# Side-chain changes in a minibinder against limonene-1,2-epoxide hydrolase

The site addressed on limonene-1,2-epoxide hydrolase from Neptunomonas is rich in aromatic and aliphatic side chains, spread over helices, loops and strands. Such groups offer little hydrogen bonding to orient a partner, so a binder must match their shape without burying its own polar atoms unpaired. A 74-residue helical minibinder was mutated against this surface. All structures and binding changes were computed from predicted interfaces, and none was measured.

Target sequence: MKASETLEEYIRFFNTLEQGLNNGALERLTHANMRFSDPFNDVQGREQVTAVLTHFVKQVKAPHFNVLHIAWDQQVCLLRWDFSGELPKIGQWSFPGVSEIHFNDEGLITLHQDHWDASQFFYQKLPIIGPVLRWIRKQAQPA

Starting binder, the first running best: HLSRAEIFRVIGRIIEMFARVYWDALFQGGEEVEGLEERVREEIEEGDLPPDLAEILLDLAEKVKEDVKELLAQ

This is the structural model for those sequences.
Amino acid sequence: MKASETLEEYIRFFNTLEQGLNNGALERLTHANMRFSDPFNDVQGREQVTAVLTHFVKQVKAPHFNVLHIAWDQQVCLLRWDFSGELPKIGQWSFPGVSEIHFNDEGLITLHQDHWDASQFFYQKLPIIGPVLRWIRKQAQPA
Amino acid sequence: HLSRAEIFRVIGRIIEMFARVYWDALFQGGEEVEGLEERVREEIEEGDLPPDLAEILLDLAEKVKEDVKELLAQ
Repeated sequence: MKASETLEEYIRFFNTLEQGLNNGALERLTHANMRFSDPFNDVQGREQVTAVLTHFVKQVKAPHFNVLHIAWDQQVCLLRWDFSGELPKIGQWSFPGVSEIHFNDEGLITLHQDHWDASQFFYQKLPIIGPVLRWIRKQAQPA
Repeated sequence: HLSRAEIFRVIGRIIEMFARVYWDALFQGGEEVEGLEERVREEIEEGDLPPDLAEILLDLAEKVKEDVKELLAQ
């Protein structure tokens, strides 16, 4: 299978995760020893990647990746996407990102690395920043 | 008597620790919450943080533990 055909199916897989995780899509599209990473994960092997994606789809309601740009350099592809979904404690959860995806000569995915701003779109959304910021502002005030 | 920069570095480590605990509870099994208060106390003691800031951070650790309980119960 050509890398471009694999990529088209992989994008569909990410927008149908519940079904795709149960219908063998990863086994068809990826190398058994693929690496997956993002700001919080760095795992090796399709079984571990399956576990990461299974946890993701359980927690994120209505996940959607809107792919805006695709750029190829031989066996490497960069995808520019906008993600949207809903998380517990955060509510609506949307952010821009980039995937770097590598393919072998058989058109199977060997690496998938996601880049997005976890500080802006995860850390700052948690209910832990406000009390610290209030303390900081108090230090700057006249007695 | 830490410099402002040193206090902010300790705060940053603790905030990152909390964020990791939330991520883990959502996506990775929820084990990172174990020993959270102890790890926060260690950072407070090693950093010699002001008592009012230490109280805020320990209250936040308790809030994180409660939020994680809710996340794991669903």

## Trial 1: F27L, L53S, K63R

The binder's Phe27, in helix 1, lay against target Phe56, Gln59, Val60 and Leu87, with a backbone hydrogen bond to His55. In helix 3, Leu53 touched target Trp135 and Lys63 touched target Pro127. By the model's reckoning, the variant was a weaker binder than the starting design. Leu27 reached target Trp93 but lost His55, Gln59 and Val60, suggesting that it filled the pocket less well. Ser53 still met Trp135, and Arg63 only grazed the target.

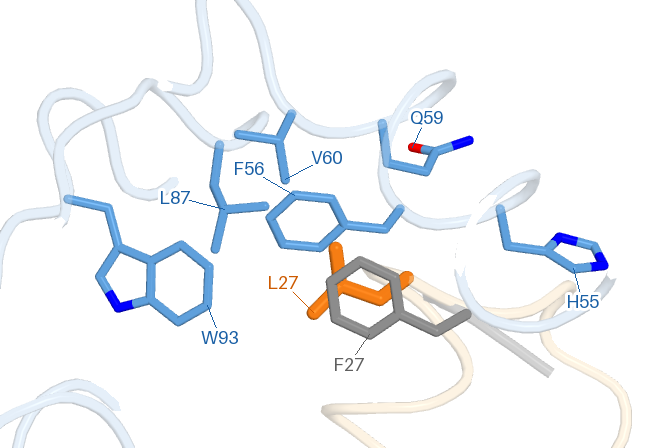
F27L with target His55, Phe56, Gln59, Val60, Leu87 and Trp93, showing the old side chain in gray, the new in orange and target residues in blue. Only one of the repeated predictions is pictured each time, with dashes for its possible hydrogen bonds; only those that persist from model to model count as bonds in the text.

## Trial 2: E16D, F18M, Q28R

In binder helix 1, Glu16 touched target Tyr123, Phe18 touched target Ile128, and Gln28 hydrogen-bonded to target Asn41 and the Phe40 backbone. With these mutations in place, predicted binding was stronger, and all were carried forward. Asp16 added a hydrogen bond to Tyr123, Met18 moved to target Ile129, and Arg28 preserved the glutamine's bonds. The shorter acid may have been better placed for the tyrosine, though its share was not isolated.

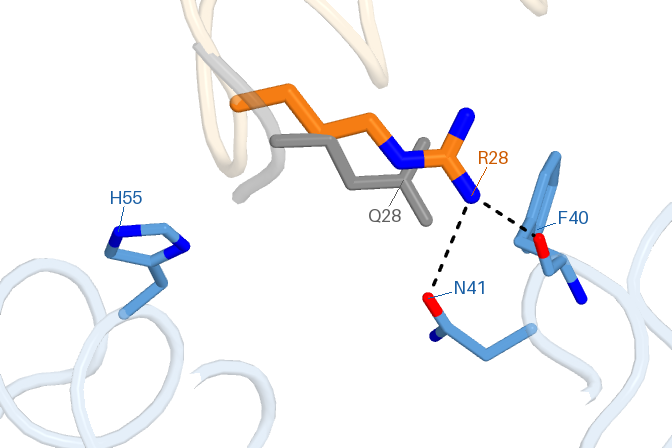
Q28R with target Phe40, Asn41 and His55.

## Trial 3: A19L, W23R, L60F

Binder Ala19 faced target Tyr123, Trp23 lay among target Phe40, Trp93, Trp116 and Phe122, and Leu60 met target Val132. The predicted effect was strongly unfavorable. The binder shifted, Leu19 and Phe60 found additional nonpolar neighbors, and Arg23 lost both target tryptophans. Putting a charge into this aromatic cluster was a likely cost.

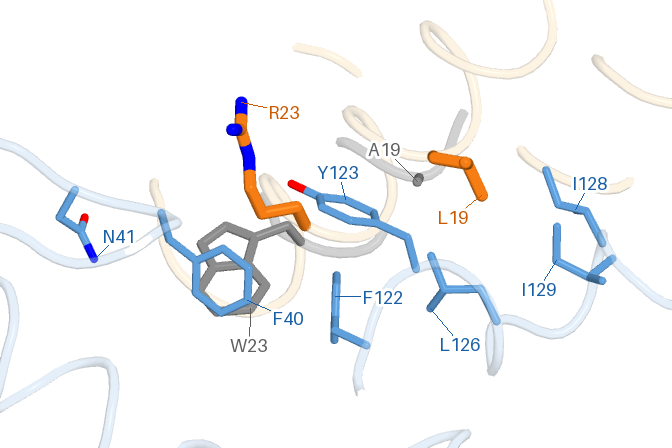
W23R and A19L with target Phe40, Phe122, Tyr123, Leu126 and Ile128.

## Trial 4: F8Y, R9Q, L57F

Binder Phe8 and Arg9, in helix 1, and Leu57, in helix 3, had no persistent target contact in the running best. The model rated this variant the stronger binder, and it became the running best. Tyr8 and Phe57 only brushed target Ile136, while Gln9 stayed clear, so the contacts did not explain the gain.

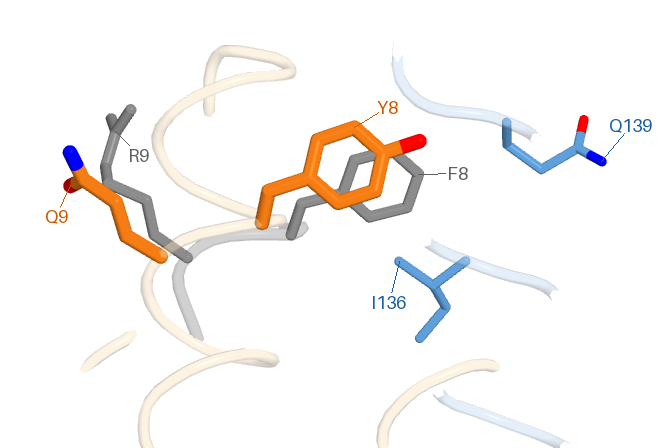
F8Y and R9Q with target Ile136 and Gln139.

## Trial 5: I56R, L60I

In binder helix 3, Ile56 lacked a regular partner and Leu60 rested on target Val132. With both mutations, computed binding was stronger, and both were retained. Arg56 lay against target Trp135, plausibly because a long cationic side chain suits an indole face, and Ile60 kept Val132. Binder Arg4 and Tyr22 also gained hydrogen bonds to the target backbone at Gln139 and Pro127, respectively.

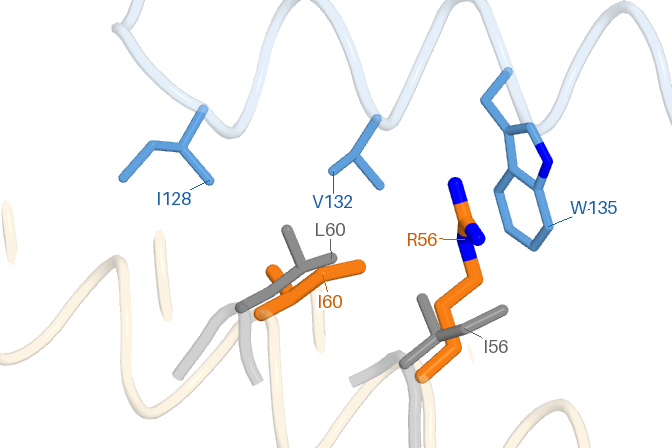
L60I and I56R with target Ile128, Val132 and Trp135.

## Trial 6: R4Q, D67N

Binder Arg4 hydrogen-bonded to the backbone of target Gln139 and Ala140, while Asp67 formed a salt bridge with target Lys89 and touched Ile128. The mutations had essentially no predicted effect and were not adopted. Gln4 left the interface, and Asn67 lost the salt bridge but met target Pro127 and Ile128. These polar links probably contributed little, as is common where water competes.

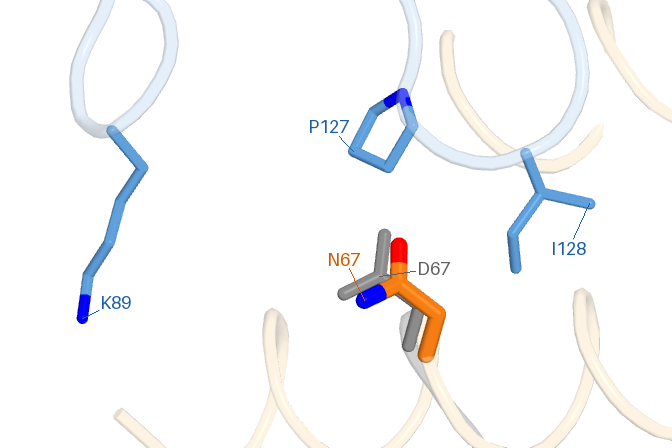
D67N with target Lys89, Pro127 and Ile128.

## Trial 7: A19V, Y22H

Binder Ala19 touched target Tyr123. Tyr22, a turn further along, covered target Leu126, Pro127 and Ile129 and hydrogen-bonded to the Pro127 backbone. The variant was modelled as a weaker binder than the running best. Val19 added target Phe40, Phe122, Leu126 and Ile129, whereas His22 touched only Phe122 and Leu126 and lost the hydrogen bond. The smaller, more polar ring was the likelier liability.

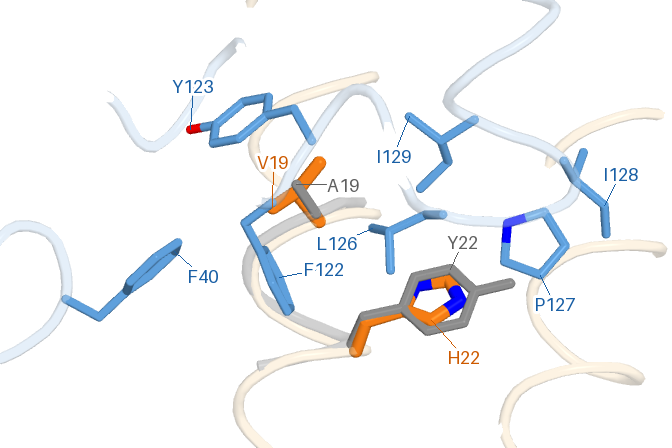
A19V and Y22H with target Phe40, Phe122, Tyr123, Leu126, Pro127 and Ile129.

## Trial 8: Y8F, R20H, K63I

Binder Tyr8 touched target Ile136 and hydrogen-bonded to the Ala140 backbone, Arg20 lay on target Phe40 and bonded to the Pro39 backbone, and Lys63 skimmed target Ile128. With these replacements, predicted binding was far weaker. Phe8 and His20 kept nonpolar contacts but lost their hydrogen bonds, Ile63 settled on Ile128, and binder Tyr22 lost its backbone bond. Histidine may have been too short to replace arginine, although the losses could not be separated.

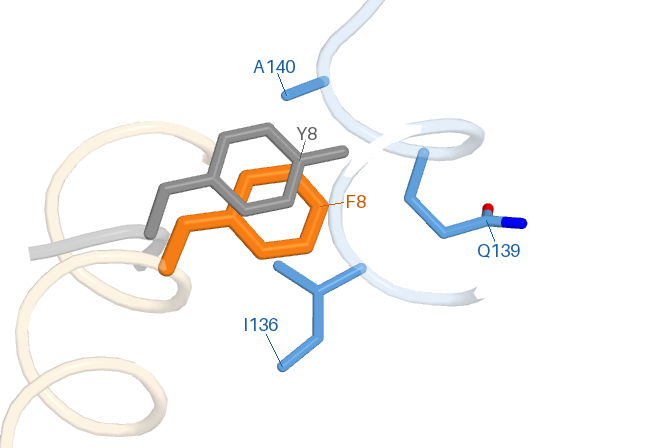
Y8F with target Ile136, Gln139 and Ala140.

## Trial 9: A19P, R28G

Binder Ala19 contacted target Tyr123, and Arg28 hydrogen-bonded to target Asn41 and the Phe40 backbone. The computed effect was strongly unfavorable. Pro19 touched more of the target, but Gly28 lost those bonds and merely grazed target His55. Proline and glycine both tend to destabilize helices, which may explain why binder Arg4, Tyr8 and Arg20 also lost contacts.

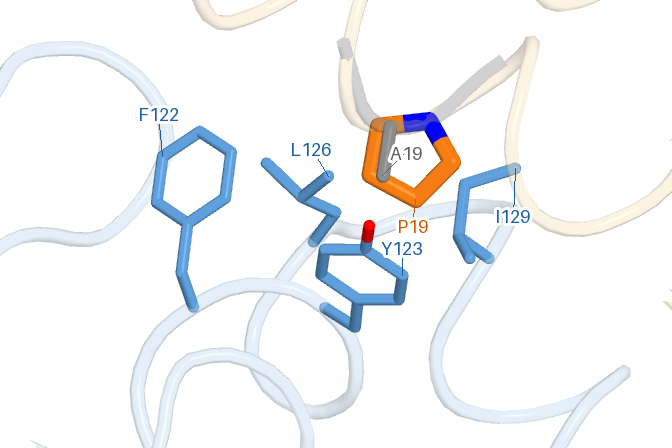
A19P with target Phe122, Tyr123, Leu126 and Ile129.

## Trial 10: A19V, L71Y

Binder Ala19 met target Tyr123, and Leu71, near the end of helix 3, met target Lys89. By the model's reckoning, the variant bound more strongly, and it became the running best. Val19 nestled among target Phe40, Phe122, Tyr123, Leu126 and Ile129, while Tyr71 lay on target Pro88 and Lys89 and hydrogen-bonded to Gln59. Either could have helped. Valine made the same contacts in trial 7, which pointed further to Y22H as the problem there.

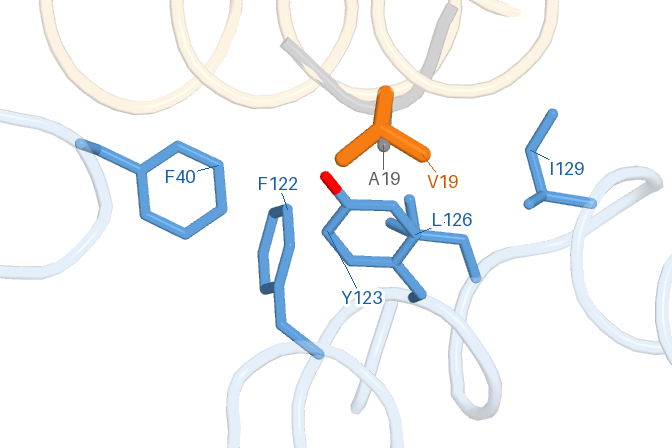
A19V with target Phe40, Phe122, Tyr123, Leu126 and Ile129.

## Trial 11: Y22I, F27Y, R56L

Binder Tyr22 covered the target loop around Pro127, Phe27 occupied the pocket lined by target Phe56, Val60, Leu87 and Trp93, and Arg56 lay on target Trp135. With these mutations, predicted binding was far weaker. The model could not place the variant reliably, perhaps because several separate anchors had changed together.

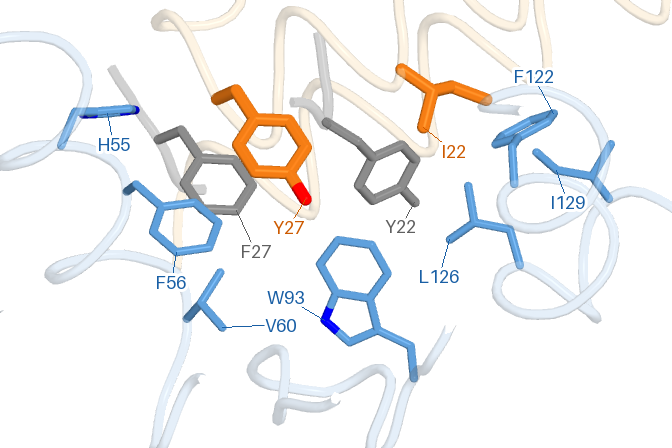
F27Y and Y22I with target Phe56, Val60, Trp93, Phe122, Leu126 and Ile129.

## Trial 12: Y8D, W23L

Binder Tyr8 touched target Ile136 and Ala140, and Trp23 sat among target Phe40, Trp93 and Phe122. The predicted effect was strongly unfavorable. Asp8 disengaged, Leu23 fell short of Trp93, and binder Val19 and Arg20 both lost target Phe40. Together with trial 3, this suggested that the cluster needed the breadth of an indole as well as its hydrophobicity.

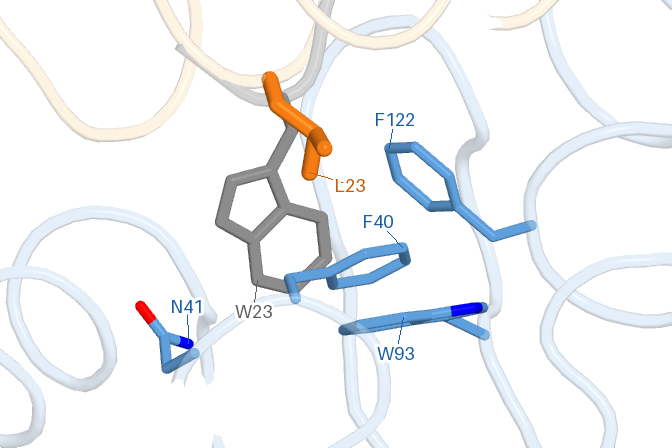
W23L with target Phe40, Asn41, Trp93 and Phe122.

## Trial 13: R56M, F57K

Binder Arg56 and Phe57 both lay against target Trp135, with Phe57 also touching Val132. The model made this variant a much weaker binder than the running best. Met56 spread over target Pro131, Val132 and Trp135, but Lys57 found no lasting partner. Exchanging a ring for a charge beside this nonpolar helix face probably cost more than methionine could recover.

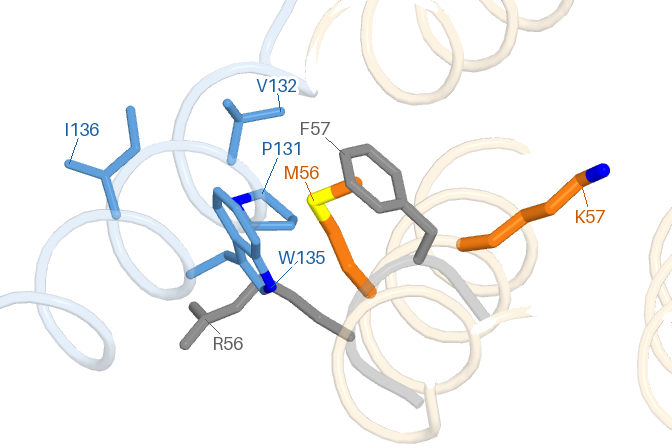
R56M and F57K with target Pro131, Val132, Trp135 and Ile136.

## Trial 14: L26F, V64F, D67M

Binder Leu26 fitted against target Leu87, Pro88 and Phe122. Val64 and Asp67 touched target Ile128, and Asp67 paired with target Lys89. With the substitutions, computed binding was far weaker. Phe26 traded Leu87 for target Ile90, Phe64 added target Ile129, Met67 gave up the salt bridge, and binder Tyr22 lost its backbone bond. Since losing that bridge was tolerated in trial 6, crowding by the larger residues seemed more likely.

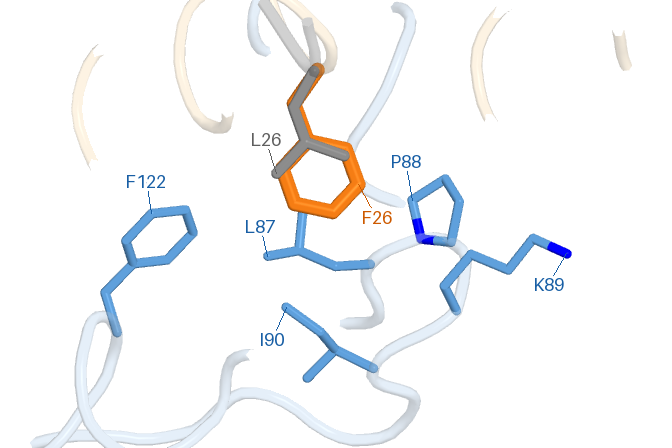
L26F with target Leu87, Pro88, Lys89, Ile90 and Phe122.

## Trial 15: I15L, Y22N, F27Q

Binder Ile15 touched target Tyr123 and Leu133, Tyr22 covered the target's Pro127 loop, and Phe27 filled the pocket beside target Phe56. The predicted effect was strongly unfavorable. No dependable binding arrangement emerged. Replacing rings with small amides presumably removed much nonpolar surface, and the part played by Leu15 remained unknown.

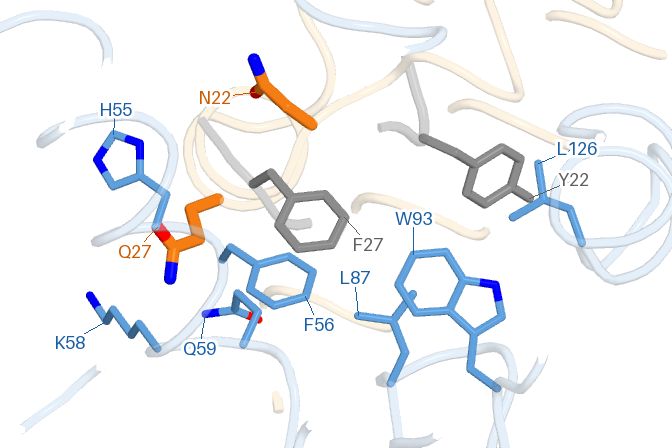
F27Q and Y22N, with the variant laid onto the earlier design's pose, near target Phe56, Gln59, Leu87, Trp93 and Leu126.

## Trial 16: Y8R, K63N

Binder Tyr8 contacted target Ile136 and Ala140, while Lys63 hardly reached target Ile128. The variant was predicted to bind about as well as the running best, which was kept. Arg8 only brushed Ala140, Asn63 remained marginal, and binder Arg4 lost its bond to target Gln139. This apparent tolerance made R20H the leading suspect in trial 8, and W23L in trial 12.

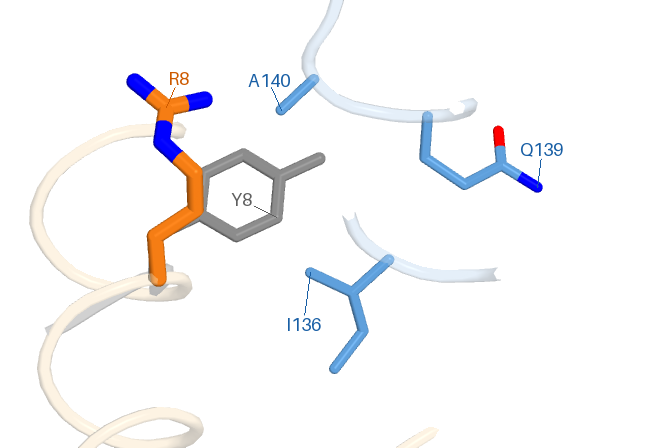
Y8R with target Ile136, Gln139 and Ala140.

## Trial 17: W23Q, F57I, D67E

Binder Trp23 occupied the target's aromatic cluster, Phe57 rested on target Val132 and Trp135, and Asp67 paired with target Lys89. With these mutations, predicted binding was far weaker. The complex could not be modelled with confidence. Glutamate retained the charge, so the missing rings, particularly the repeatedly sensitive tryptophan, were the more plausible cause.

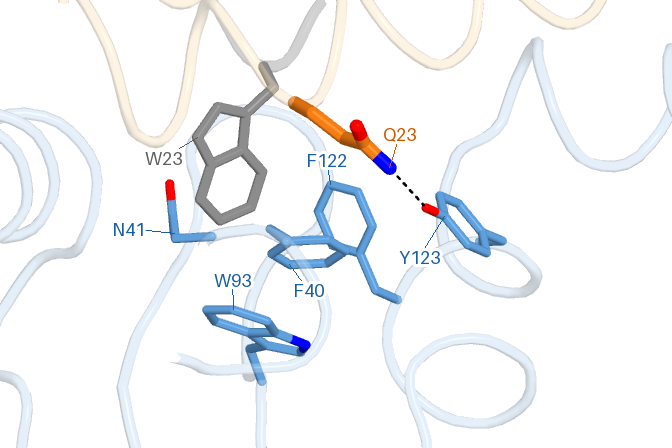
W23Q with target Phe40, Trp93, Phe122 and Tyr123.

## Trial 18: D16A, F27D, V64L

Binder Asp16 hydrogen-bonded to target Tyr123, Phe27 sat in the pocket beside target Phe56, and Val64 touched target Ile128. The computed effect was strongly unfavorable. The binder's placement was again uncertain. A carboxylate would be costly to bury in that nonpolar pocket, though the other mutations may have contributed.

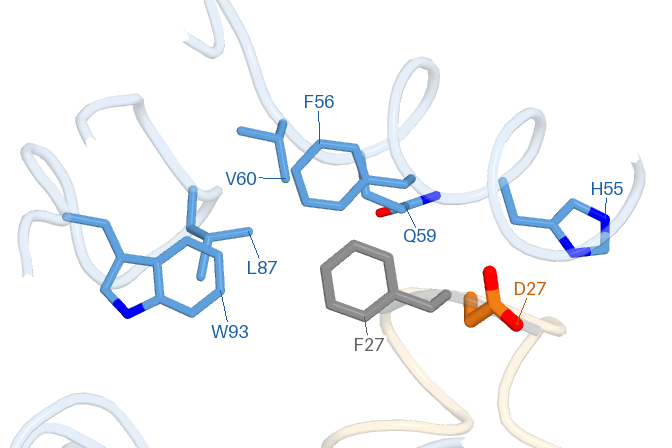
F27D with target Phe56, Val60, Leu87 and Trp93.

## Trial 19: F27Y, I60V, Y71H

Binder Phe27 contacted target His55, Phe56, Gln59, Val60, Leu87 and Trp93. Ile60 touched target Val132, and Tyr71 hydrogen-bonded to target Gln59. The model judged the variant a far weaker binder. Tyr27 lost Gln59, Leu87 and Trp93, His71 lost the hydrogen bond, and Val60 of the binder kept Val132. Binder Arg28 also let go of the target's Phe40 backbone. The pocket may have had no room for a hydroxyl, but this was not tested alone.

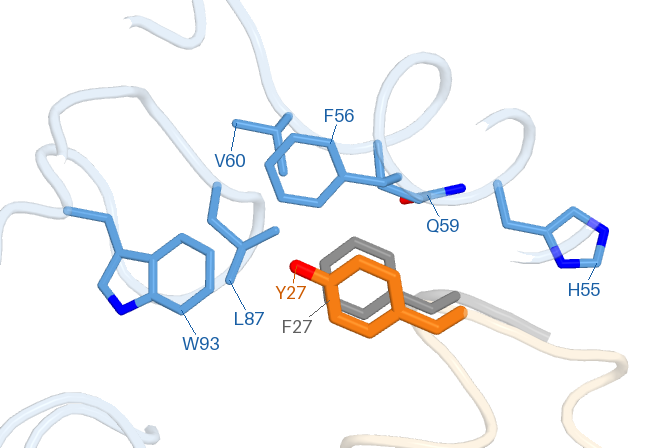
F27Y with target His55, Phe56, Gln59, Val60, Leu87 and Trp93.

## The final design and what the target favors

The best design was that of trial 10, carrying F8Y, R9Q, E16D, F18M, A19V, Q28R, I56R, L57F, L60I and L71Y. It was predicted to bind far better than the starting design, with a confidently modelled interface.

Final sequence: HLSRAEIYQVIGRIIDMMVRVYWDALFRGGEEVEGLEERVREEIEEGDLPPDLAERFLDIAEKVKEDVKEYLAQ

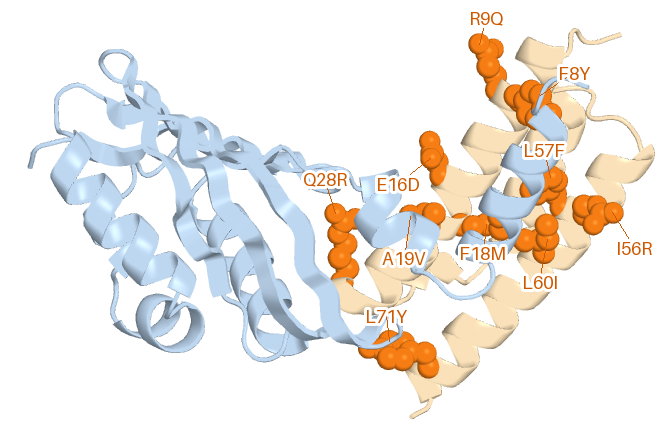
The whole final complex, with the target in pale blue, the binder in pale orange and side chains that differ from the start as orange spheres.

The predictions favored an aromatic core on binder helix 1: Trp23 among target Phe40, Trp93 and Phe122, Phe27 in the pocket of target Phe56, Val60 and Leu87, and Tyr22 along the target's Pro127 loop. Every variant altering one of these fared worse, although always alongside other mutations. Moderately sized aliphatic residues, binder Val19 and Leu26, filled the adjoining spaces.

Around that core, the favored design placed hydrogen-bonding side chains: binder Asp16 at target Tyr123, Arg20 and Arg28 at the target segment from Pro39 to Asn41, and Tyr71 at target Gln59. On binder helix 3, Arg56, Phe57 and Ile60 covered the target helix at Val132 and Trp135. Binder positions 4, 8, 63 and 67 accepted the polar replacements of trials 6 and 16 with little predicted change.

The predictions argued against shrinking the core rings, introducing charge or polarity at binder positions 23, 27 and 57, adding bulk at 26 and 64 together, and placing proline or glycine in helix 1.